Client: Which surface of the yeast sulfurtransferase TUM1 does this nanobody cover?

Target: MPLFDLISPKAFVKLVASEKVHRIVPVDATWYLPSWKLDNKVDFLTKPRIPNSIFFDIDAISDKKSPYPHMFPTKKVFDDAMSNLGVQKDDILVVYDRVGNFSSPRCAWTLGVMGHPKVYLLNNFNQYREFKYPLDSSKVAAFSPYPKSHYESSESFQDKEIVDYEEMFQLVKSGELAKKFNAFDARSLGRFEGTEPEPRSDIPSGHIPGTQPLPYGSLLDPETKTYPEAGEAIHATLEKALKDFHCTLDPSKPTICSCGTGVSGVIIKTALELAGVPNVRLYDGSWTEWVLKSGPEWIAENRD

Starting binder: QVQLQESGGGLVQPGGSLRLSCAASGFTFSTYWMYWVRQAPEKGLEWVSTISHAGAMTMYKDSVKGRFTVSRDNAKNTLYLQMNSLKPEDAAQYYCAAGREDFWQFAEYRGQGTQVTVSS

Folding the sequences together gives this model.
């Protein structure tokens, strides 16, 4: 069963017009790269948003005891955040971001893993704006228009969805990652090969041994940053990307996705799942955790 | 003092060809995604083409696929756009742009542009 569903802007507007029982809560999950010099909180408060939106802060809603960024939140961190945003279990959540399909897949996935019953990923806010659907242009002072709730997540699918460092390291050390898994890295080819720098100067580039490069932009429309919605279109997009990056995908093997810090890896995880690939998990700590815990002898470069 | 300087624009008949160049300085060209974007008088900025750091990925707006070819020479810090079979709807101010990620809307640098005019 999917943890969330894709919804087009047109279908979303129809849902808003027809839904009479459950509250529909759009979720702005915008996260910007530091190099973009943009402020997602200021943008939520001051720029147009889907009416009745809340702001889901991916930086804040993370495991606070981990030294690594964007690690999956604890139950307490998640429940407190959802309560403060006024979210209720029967809310229909519709997740978007101001970049395209960049950070919103991570948020939709987080909500689904923590057991929220009905989650959509909007495909996408850029198209929603292009089609001139309704926006709220008011300046606001809060990240939610709703009073606090008592949100308590009752189930977690973390064991089925997340690979931790210990599991990842054993798969690499044993050679099983390369032999028994489809392992994909959503980072750019240059970062994967070690020929381009990581965004953080203290993190070397390269890749986890046994992973294949599948840059996340290769699975989205290059102009709109949307997922292909027709099944044949997503298969064609995936086939082209695999060929362009010389990757293999064996449908009989389980799949692990990774990236820099566990955000963009969900972009490719979502595309693979839309294409019907089963058993796709995320290595949540991704490249940053791998490098800092494993050290230089566990860094691969180039495609050998 | 980052600079992106486009050249090679001009007047051409429908079906004709132009080759645009973009000379880059003031940053490490080989670590940037490069883009061609264009703007016609009645339209906003429109994406045309993307090329990755080493040129391994090239992408095109559907309306220009098969007619336009993007390339780069990292040794010369130069981006190119070969435009063949030009149509009146291709007439625009063409800009090169540079960014660290595959999101052309968040390109960190953009040049002054070069005008392409297509008329019979």
């Amino acid at each position: 069963m999917p943890l969330f569903d894709l919804i087009s802007p047109k279908a979303f507007v129809k849902l808003v017009a027809s839904e009479k029982v459950h509250r529909i809560v759009p979720v702005d999950a915008t996260w910007y790269l530091p190099s973009w010099k943009l402020d997602n909180k200021v943008d939520f408060l001051t720029k147009p948003r889907i009416p009745n939106s809340i702001f889901f802060d991916i930086d804040a809603i993370s495991d606070k005891k981990s030294p690594y960024p964007h690690m999956f939140p604890t139950k307490k961190v998640f429940d407190d955040a959802m309560s403060n945003l006024g979210v209720q279990k029967d809310d229909i959540l519709v997740v978007y971001d101001r970049v395209g399909n960049f950070s919103s897949p991570r948020c939709a996935w987080t909500l689904g893993v923590m057991g929220h019953p009905k989650v959509y990923l909007l495909n996408n806010f850029n198209q929603y704006r292009e089609f001139k659907y309704p926006l709220d242009s008011s300046k606001v002072a809060a990240f939610s228009p709703y009073p606090k709730s008592h949100y308590e997540s009752s189930e977690s699918f973390q064991d089925k969805e997340i690979v931790d460092y210990e599991e990842m390291f054993q798969l690499v050390k044993s050679g099983e990652l390369a032999k028994k898994f489809n392992a994909f890295d959503a980072r750019s080819l240059g970062r994967f090969e070690g020929t381009e720098p990581e965004p953080r100067s203290d993190i070397p580039s390269g890749h986890i041994p046994g992973t294949q490069p599948l840059p996340y932009g290769s699975l989205l429309d290059p102009e709109t940053k949307t997922y292909p919605e027709a099944g044949e279109a997503i298969h064609a997009t995936l086939e082209k990307a695999l060929k362009d990056f010389h990757c293999t995908l064996d449908p009989s093997k389980p799949t692990i996705c990774s990236c820099g810090t566990g955000v963009s890896g969900v972009i490719i995880k979502t595309a693979l799942e839309l294409a019907g690939v089963p058993n796709v998990r995320l290595y949540d700590g991704s490249w940053t955790e791998w490098v800092l815990k494993s050290g230089p002898e566990w860094i691969a470069e180039n495609r050998d | 003092q980052v600079q992106l300087q486009e050249s090679g624009g001009g007047l051409v008949q429908p079906g004709g060809s132009l080759r645009l160049s973009c000379a880059a300085s003031g940053f490490t060209f080989s670590t940037y995604w490069m883009y061609w974007v264009r703007q016609a008088p009645e339209k906003g900025l429109e994406w045309v083409s993307t090329i990755s750091h080493a040129g391994a990925m090239t992408m095109y707006k559907d309306s220009v696929k098969g007619r336009f070819t993007v390339s780069r020479d990292n040794a010369k810090n130069t981006l190119y756009l070969q435009m063949n079979s030009l149509k009146p709807e291709d007439a625009a101010q063409y800009y090169c742009a540079a960014g660290r990620e595959d999101f052309w809307q968040f390109a960190e640098y953009r040049g002054q542009g070069t005008q392409v005019t297509v008329s019979s």

Consultant: A patch of loops and helices mixing aromatic and charged residues. All structures and outcomes here are computed, with nothing measured in a lab. Numbering runs sequentially along each chain, without an antibody scheme.

Client: What about mutating the binder's histidine 53 to arginine and phenylalanine 103 to valine?

Consultant: Predicted binding is greatly reduced. Originally, His53 in CDR2 hydrogen-bonds to target Glu196, while Phe103 in CDR3 nestles among target Trp36, Val99, Phe102, Tyr216 and Lys225. Valine may underfill that pocket, but the mutant cannot be placed reliably, and neither mutation is isolated. The start remains our template, the best design so far.

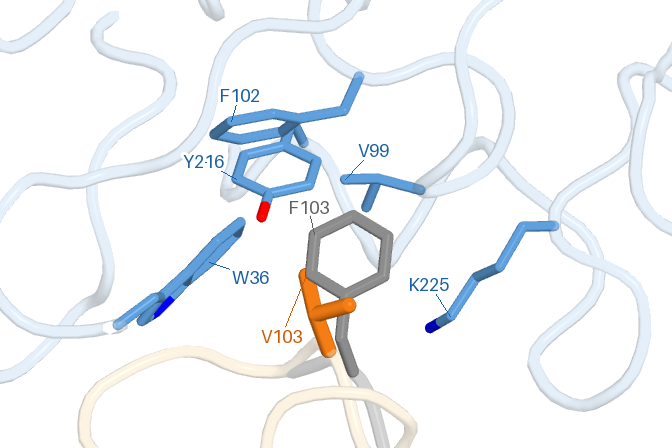
Phenylalanine 103 (gray) to valine (orange), with target Trp36, Val99 and Tyr216 (blue). The close-ups each come from a single predicted structure, whose polar contacts are dashed; the text goes by what most predictions agree on, which may be fewer bonds.

Client: And phenylalanine 103 to leucine alone?

Consultant: Predicted binding is essentially unchanged, so the template stays. Leucine touches the same five residues, suggesting that the pocket accepts a sizeable hydrophobic group without a ring.

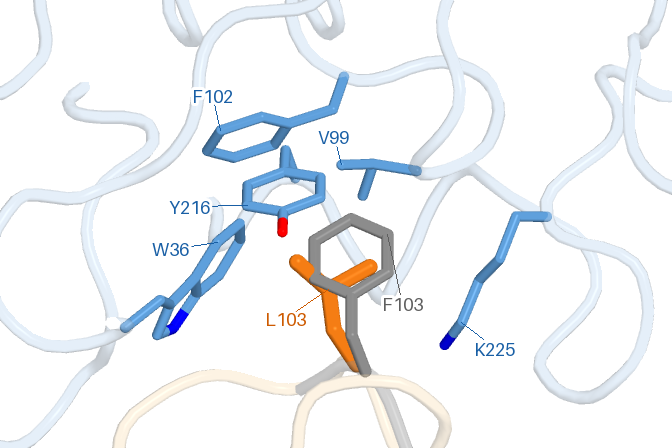
Phenylalanine 103 to leucine, beside target Trp36, Phe102 and Tyr216.

Client: Serine 30 to histidine, aspartate 102 to glutamine and phenylalanine 103 to tyrosine?

Consultant: The modelled interface improves greatly, making this the template. In a shifted pose, His30 in CDR1 hydrogen-bonds to target Glu193, where serine had no stable partner. Gln102 trades a salt bridge with target Lys225 for a hydrogen bond and also reaches target Gly217 and Pro222. Tyr103 keeps most pocket contacts. Any of the three could contribute.

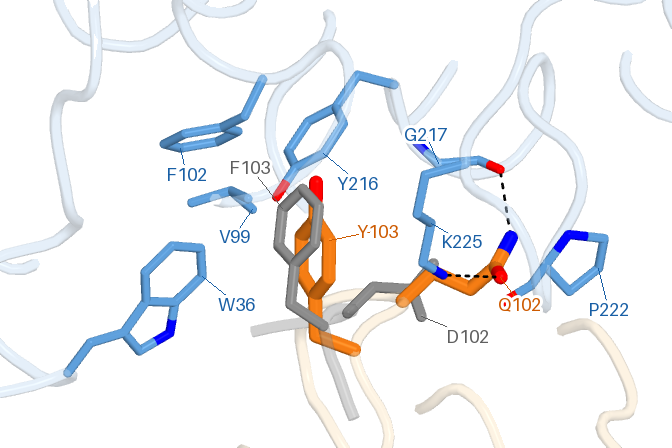
Phenylalanine 103 to tyrosine and aspartate 102 to glutamine, near target Trp36, Gly217 and Lys225.

Client: Tyrosine 32 to histidine with methionine 57 to tryptophan?

Consultant: This is expected to reduce affinity sharply. In the template, binder Tyr32 hydrogen-bonds to target Glu196, and Met57 lies against target Ser218, Lys240, Ala241 and Asp244. A lost bond or excess bulk could be responsible, but there is no dependable pose to judge from.

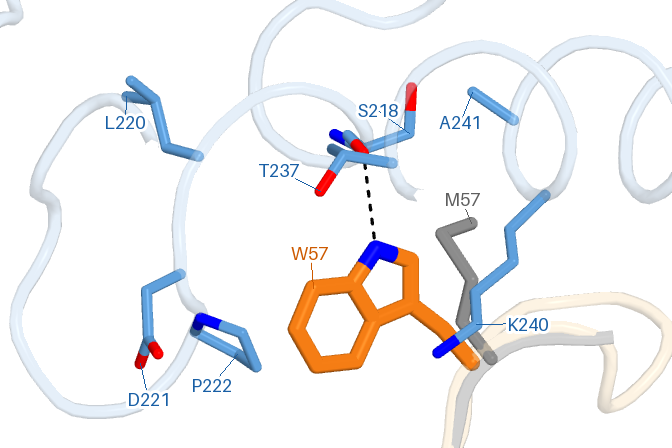
Methionine 57 to tryptophan, near target Ser218, Lys240 and Ala241.

Client: Glutamine 102 to tyrosine and phenylalanine 106 to tyrosine?

Consultant: Predicted binding is reduced. Tyr102 gains a hydrogen bond to the backbone of target Asp221 but gives up those to Gly217 and Lys225. Either ring at 106 touches target Trp36 and Leu38, so position 102 seems the likelier cause.

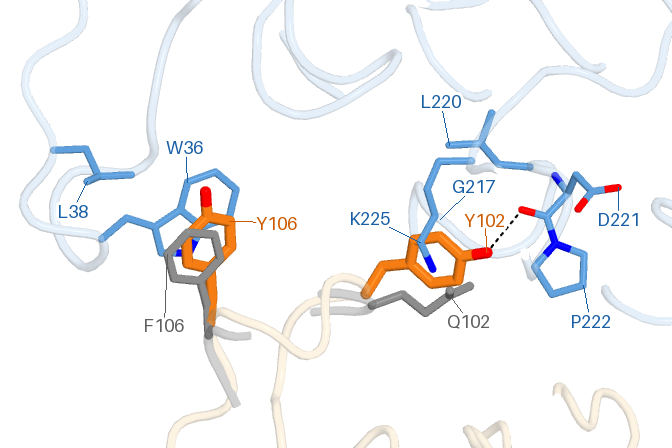
Glutamine 102 and phenylalanine 106 to tyrosine, near target Trp36, Asp221 and Lys225.

Client: How about alanine 54 to tyrosine and methionine 57 to glutamine?

Consultant: The modelled interface deteriorates severely. Both CDR2 positions leave target Asp244: Tyr54 meets target Glu196, and Gln57 meets target Ser188, Leu189 and Pro215. The binder sits differently, perhaps to accommodate tyrosine, though the contacts alone don't explain the loss.

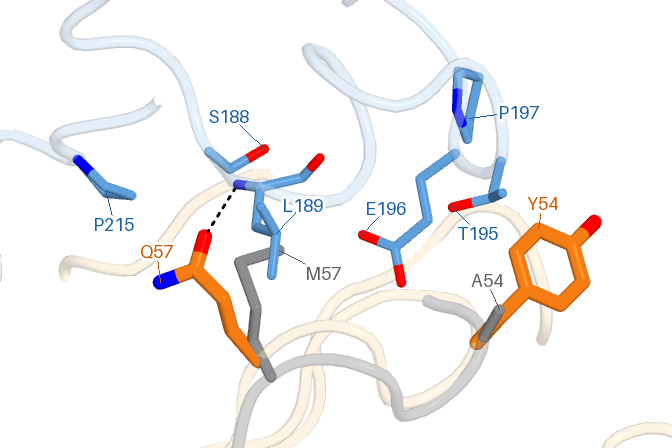
Methionine 57 to glutamine and alanine 54 to tyrosine, near target Leu189 and Glu196, with the old binder overlaid on the new pose.

Client: Histidine 53 to serine and methionine 57 to glutamate?

Consultant: This pair is expected to enhance affinity and is carried forward. The pose shifts, and position 53 leaves target Leu189, Asp244 and Phe245 to hydrogen-bond with Glu196, whose carboxylate suits a small hydroxyl donor. Glu57 bonds to the backbone of target Leu189 and rests against Pro215 and Phe245. Glutamine made a similar bond, so that alone probably doesn't explain the gain.

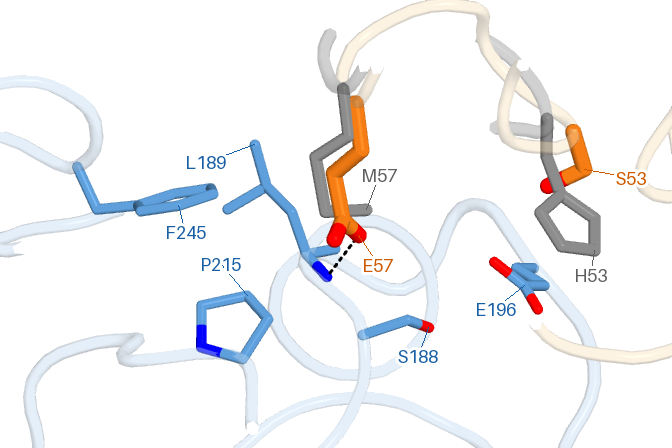
Methionine 57 to glutamate and histidine 53 to serine, near target Leu189 and Glu196, with the old binder overlaid on the new pose.

Client: Arginine 100 to leucine and tyrosine 103 to tryptophan?

Consultant: Predicted binding falls. Leu100 loses arginine's backbone hydrogen bond to target Trp36. Trp103 keeps target Tyr216 and Lys225 but abandons Trp36, Val99, Phe102 and tyrosine's hydrogen bond to the Gly100 backbone. The double ring may be too large for the pocket.

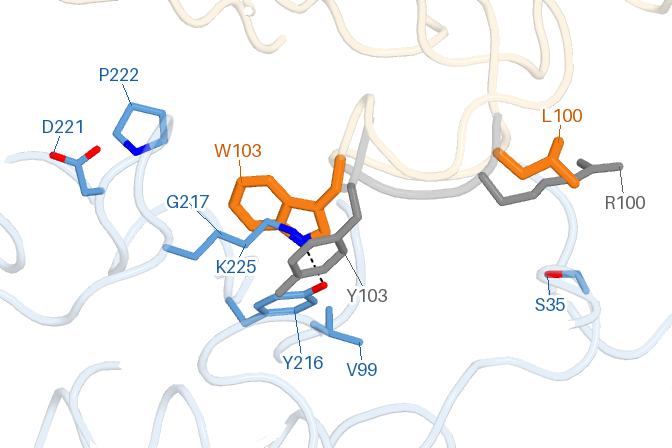
Tyrosine 103 to tryptophan and arginine 100 to leucine, near target Ser35, Tyr216 and Lys225.

Client: What if arginine 100 to leucine accompanies glutamate 101 to tryptophan?

Consultant: The modelled interface deteriorates. Leu100 only grazes target Ser35. Trp101 touches more residues than glutamate did, but sacrifices the salt bridge to target Arg191. Extra packing may not replace that charge pair, although leucine could share the blame.

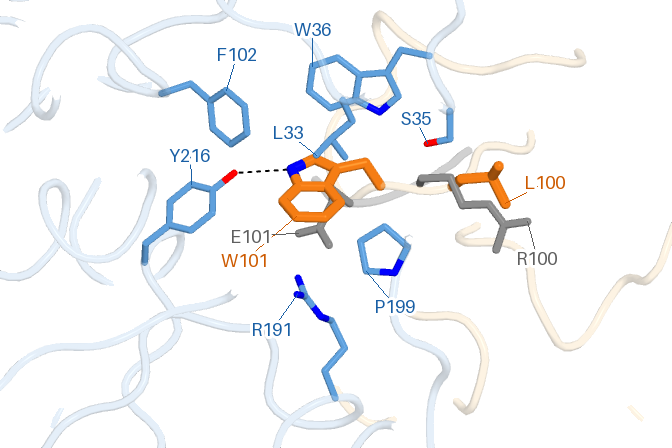
Glutamate 101 to tryptophan and arginine 100 to leucine, near target Ser35 and Arg191.

Client: Threonine 31 to lysine and arginine 100 to methionine?

Consultant: Predicted binding is about the same, and the template stands. Lys31 touches target Pro197 as threonine did, and Met100 preserves the backbone bond to target Trp36, so arginine's charge appears dispensable.

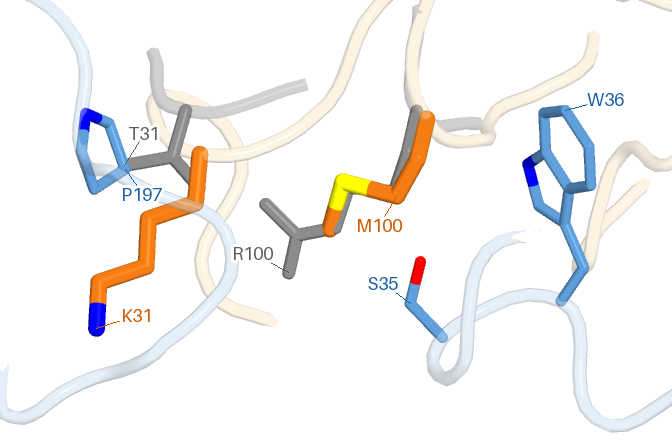
Arginine 100 to methionine and threonine 31 to lysine, near target Trp36 and Pro197.

Client: Methionine 59 to tyrosine and arginine 100 to phenylalanine?

Consultant: Predicted binding is improved, and this mutant becomes the template. Tyr59 keeps methionine's contact with target Pro222 and adds Gly217. Phe100 retains the backbone bond to target Trp36 while leaning on Ser35. Flat rings plausibly cover these small residues well, though their contributions can't be separated.

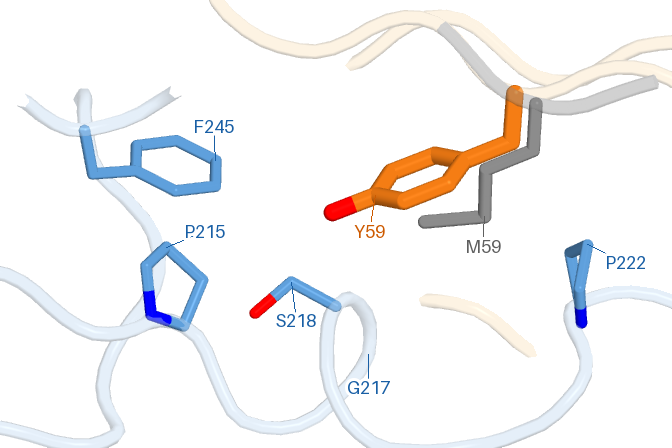
Methionine 59 to tyrosine, beside target Gly217 and Pro222.

Client: Tyrosine 59 to serine with glutamate 101 to tryptophan?

Consultant: Expected affinity drops steeply. No trustworthy pose emerges, but the mutations remove both the ring against target Pro222 and the charge paired with target Arg191, which may weaken two anchors at once.

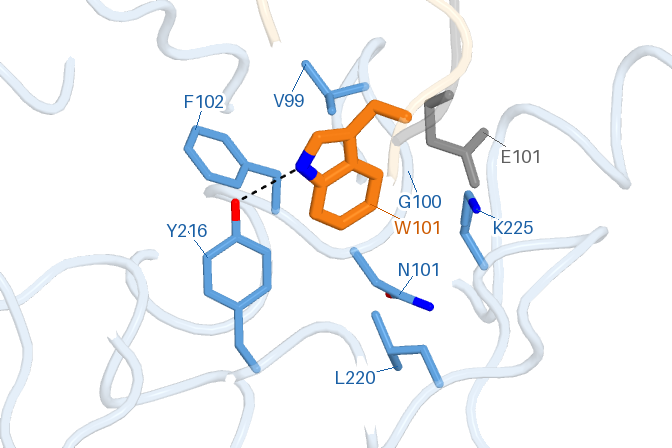
Glutamate 101 to tryptophan, near target Phe102 and Tyr216, with the old binder overlaid on the new pose.

Client: Tyrosine 103 to aspartate by itself?

Consultant: It is expected to reduce affinity. Tyrosine filled the pocket and bonded to target Gly100, whereas aspartate merely brushes target Val99, Asn126 and Lys225. A short, charged side chain seems ill suited to this largely nonpolar site.

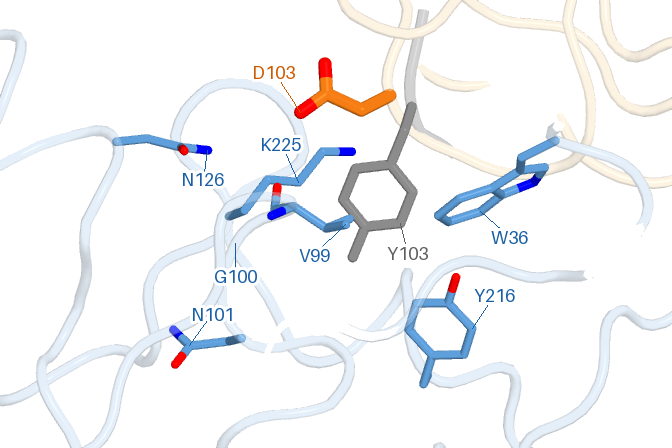
Tyrosine 103 to aspartate, near target Trp36, Val99 and Lys225.

Client: Glutamate 57 to isoleucine, tyrosine 103 to phenylalanine and phenylalanine 106 to tyrosine?

Consultant: The modelled interface deteriorates greatly. As the pose shifts, Ile57 loses the bond to target Leu189, and Phe103, lacking the hydroxyl, loses target Gly100 and slides toward Leu220 and Pro222. Tyr106 keeps target Trp36 and bonds to Lys225, but leaves Tyr32, Leu38 and Val99. No single mutation can be blamed.

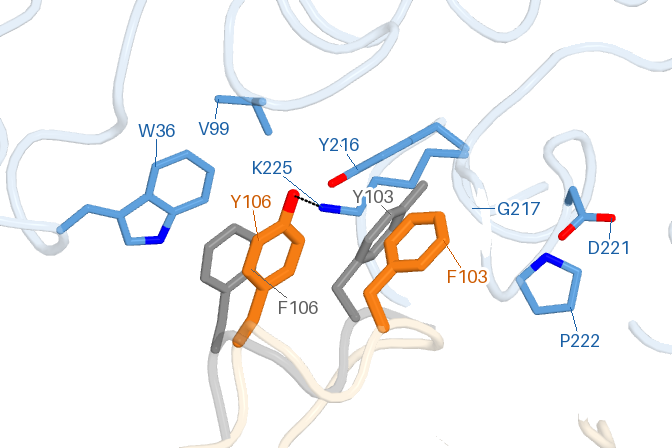
Tyrosine 103 to phenylalanine and phenylalanine 106 to tyrosine, near target Trp36 and Lys225, with the old binder overlaid on the new pose.

Client: Which design comes out best?

Consultant: The one carrying His30, Ser53, Glu57, Tyr59, Phe100, Gln102 and Tyr103, whose predicted binding is far better than the start's.

Its sequence: QVQLQESGGGLVQPGGSLRLSCAASGFTFHTYWMYWVRQAPEKGLEWVSTISSAGAETYYKDSVKGRFTVSRDNAKNTLYLQMNSLKPEDAAQYYCAAGFEQYWQFAEYRGQGTQVTVSS

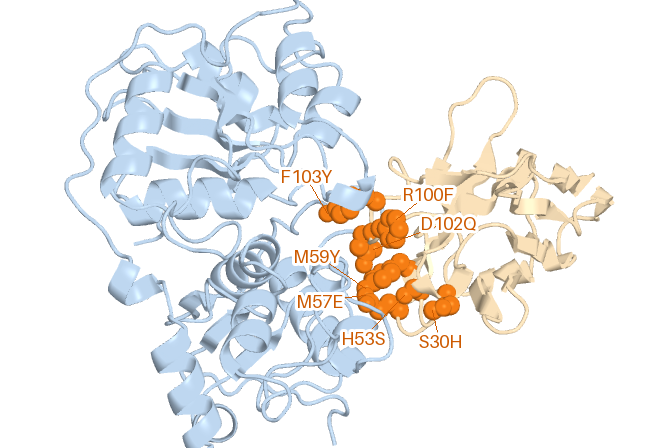
The final complex, with the target pale blue, the binder pale orange and side chains differing from the start as orange spheres.

Client: So what does this target want from a binder?

Consultant: In CDR3, the predictions favor Tyr103 filling the pocket by target Trp36 and Tyr216, Phe106 covering the neighboring hydrophobic residues, and Glu101 pairing with target Arg191. They also favor polar Gln102 by target Lys225, and a residue at 100, such as phenylalanine, that preserves the backbone bond to target Trp36.

In CDR2, they favor a small donor at 53 for target Glu196, an acceptor at 57 for the backbone of target Leu189, and a ring at 59 over target Pro222. His30 ends without a steady contact, so its value is uncertain.

They disfavor aspartate at 103 and, less certainly because the mutations came in combinations, valine or tryptophan there, tryptophan at 57 or 101, leucine at 100, and tyrosine at 54, 102 or 106.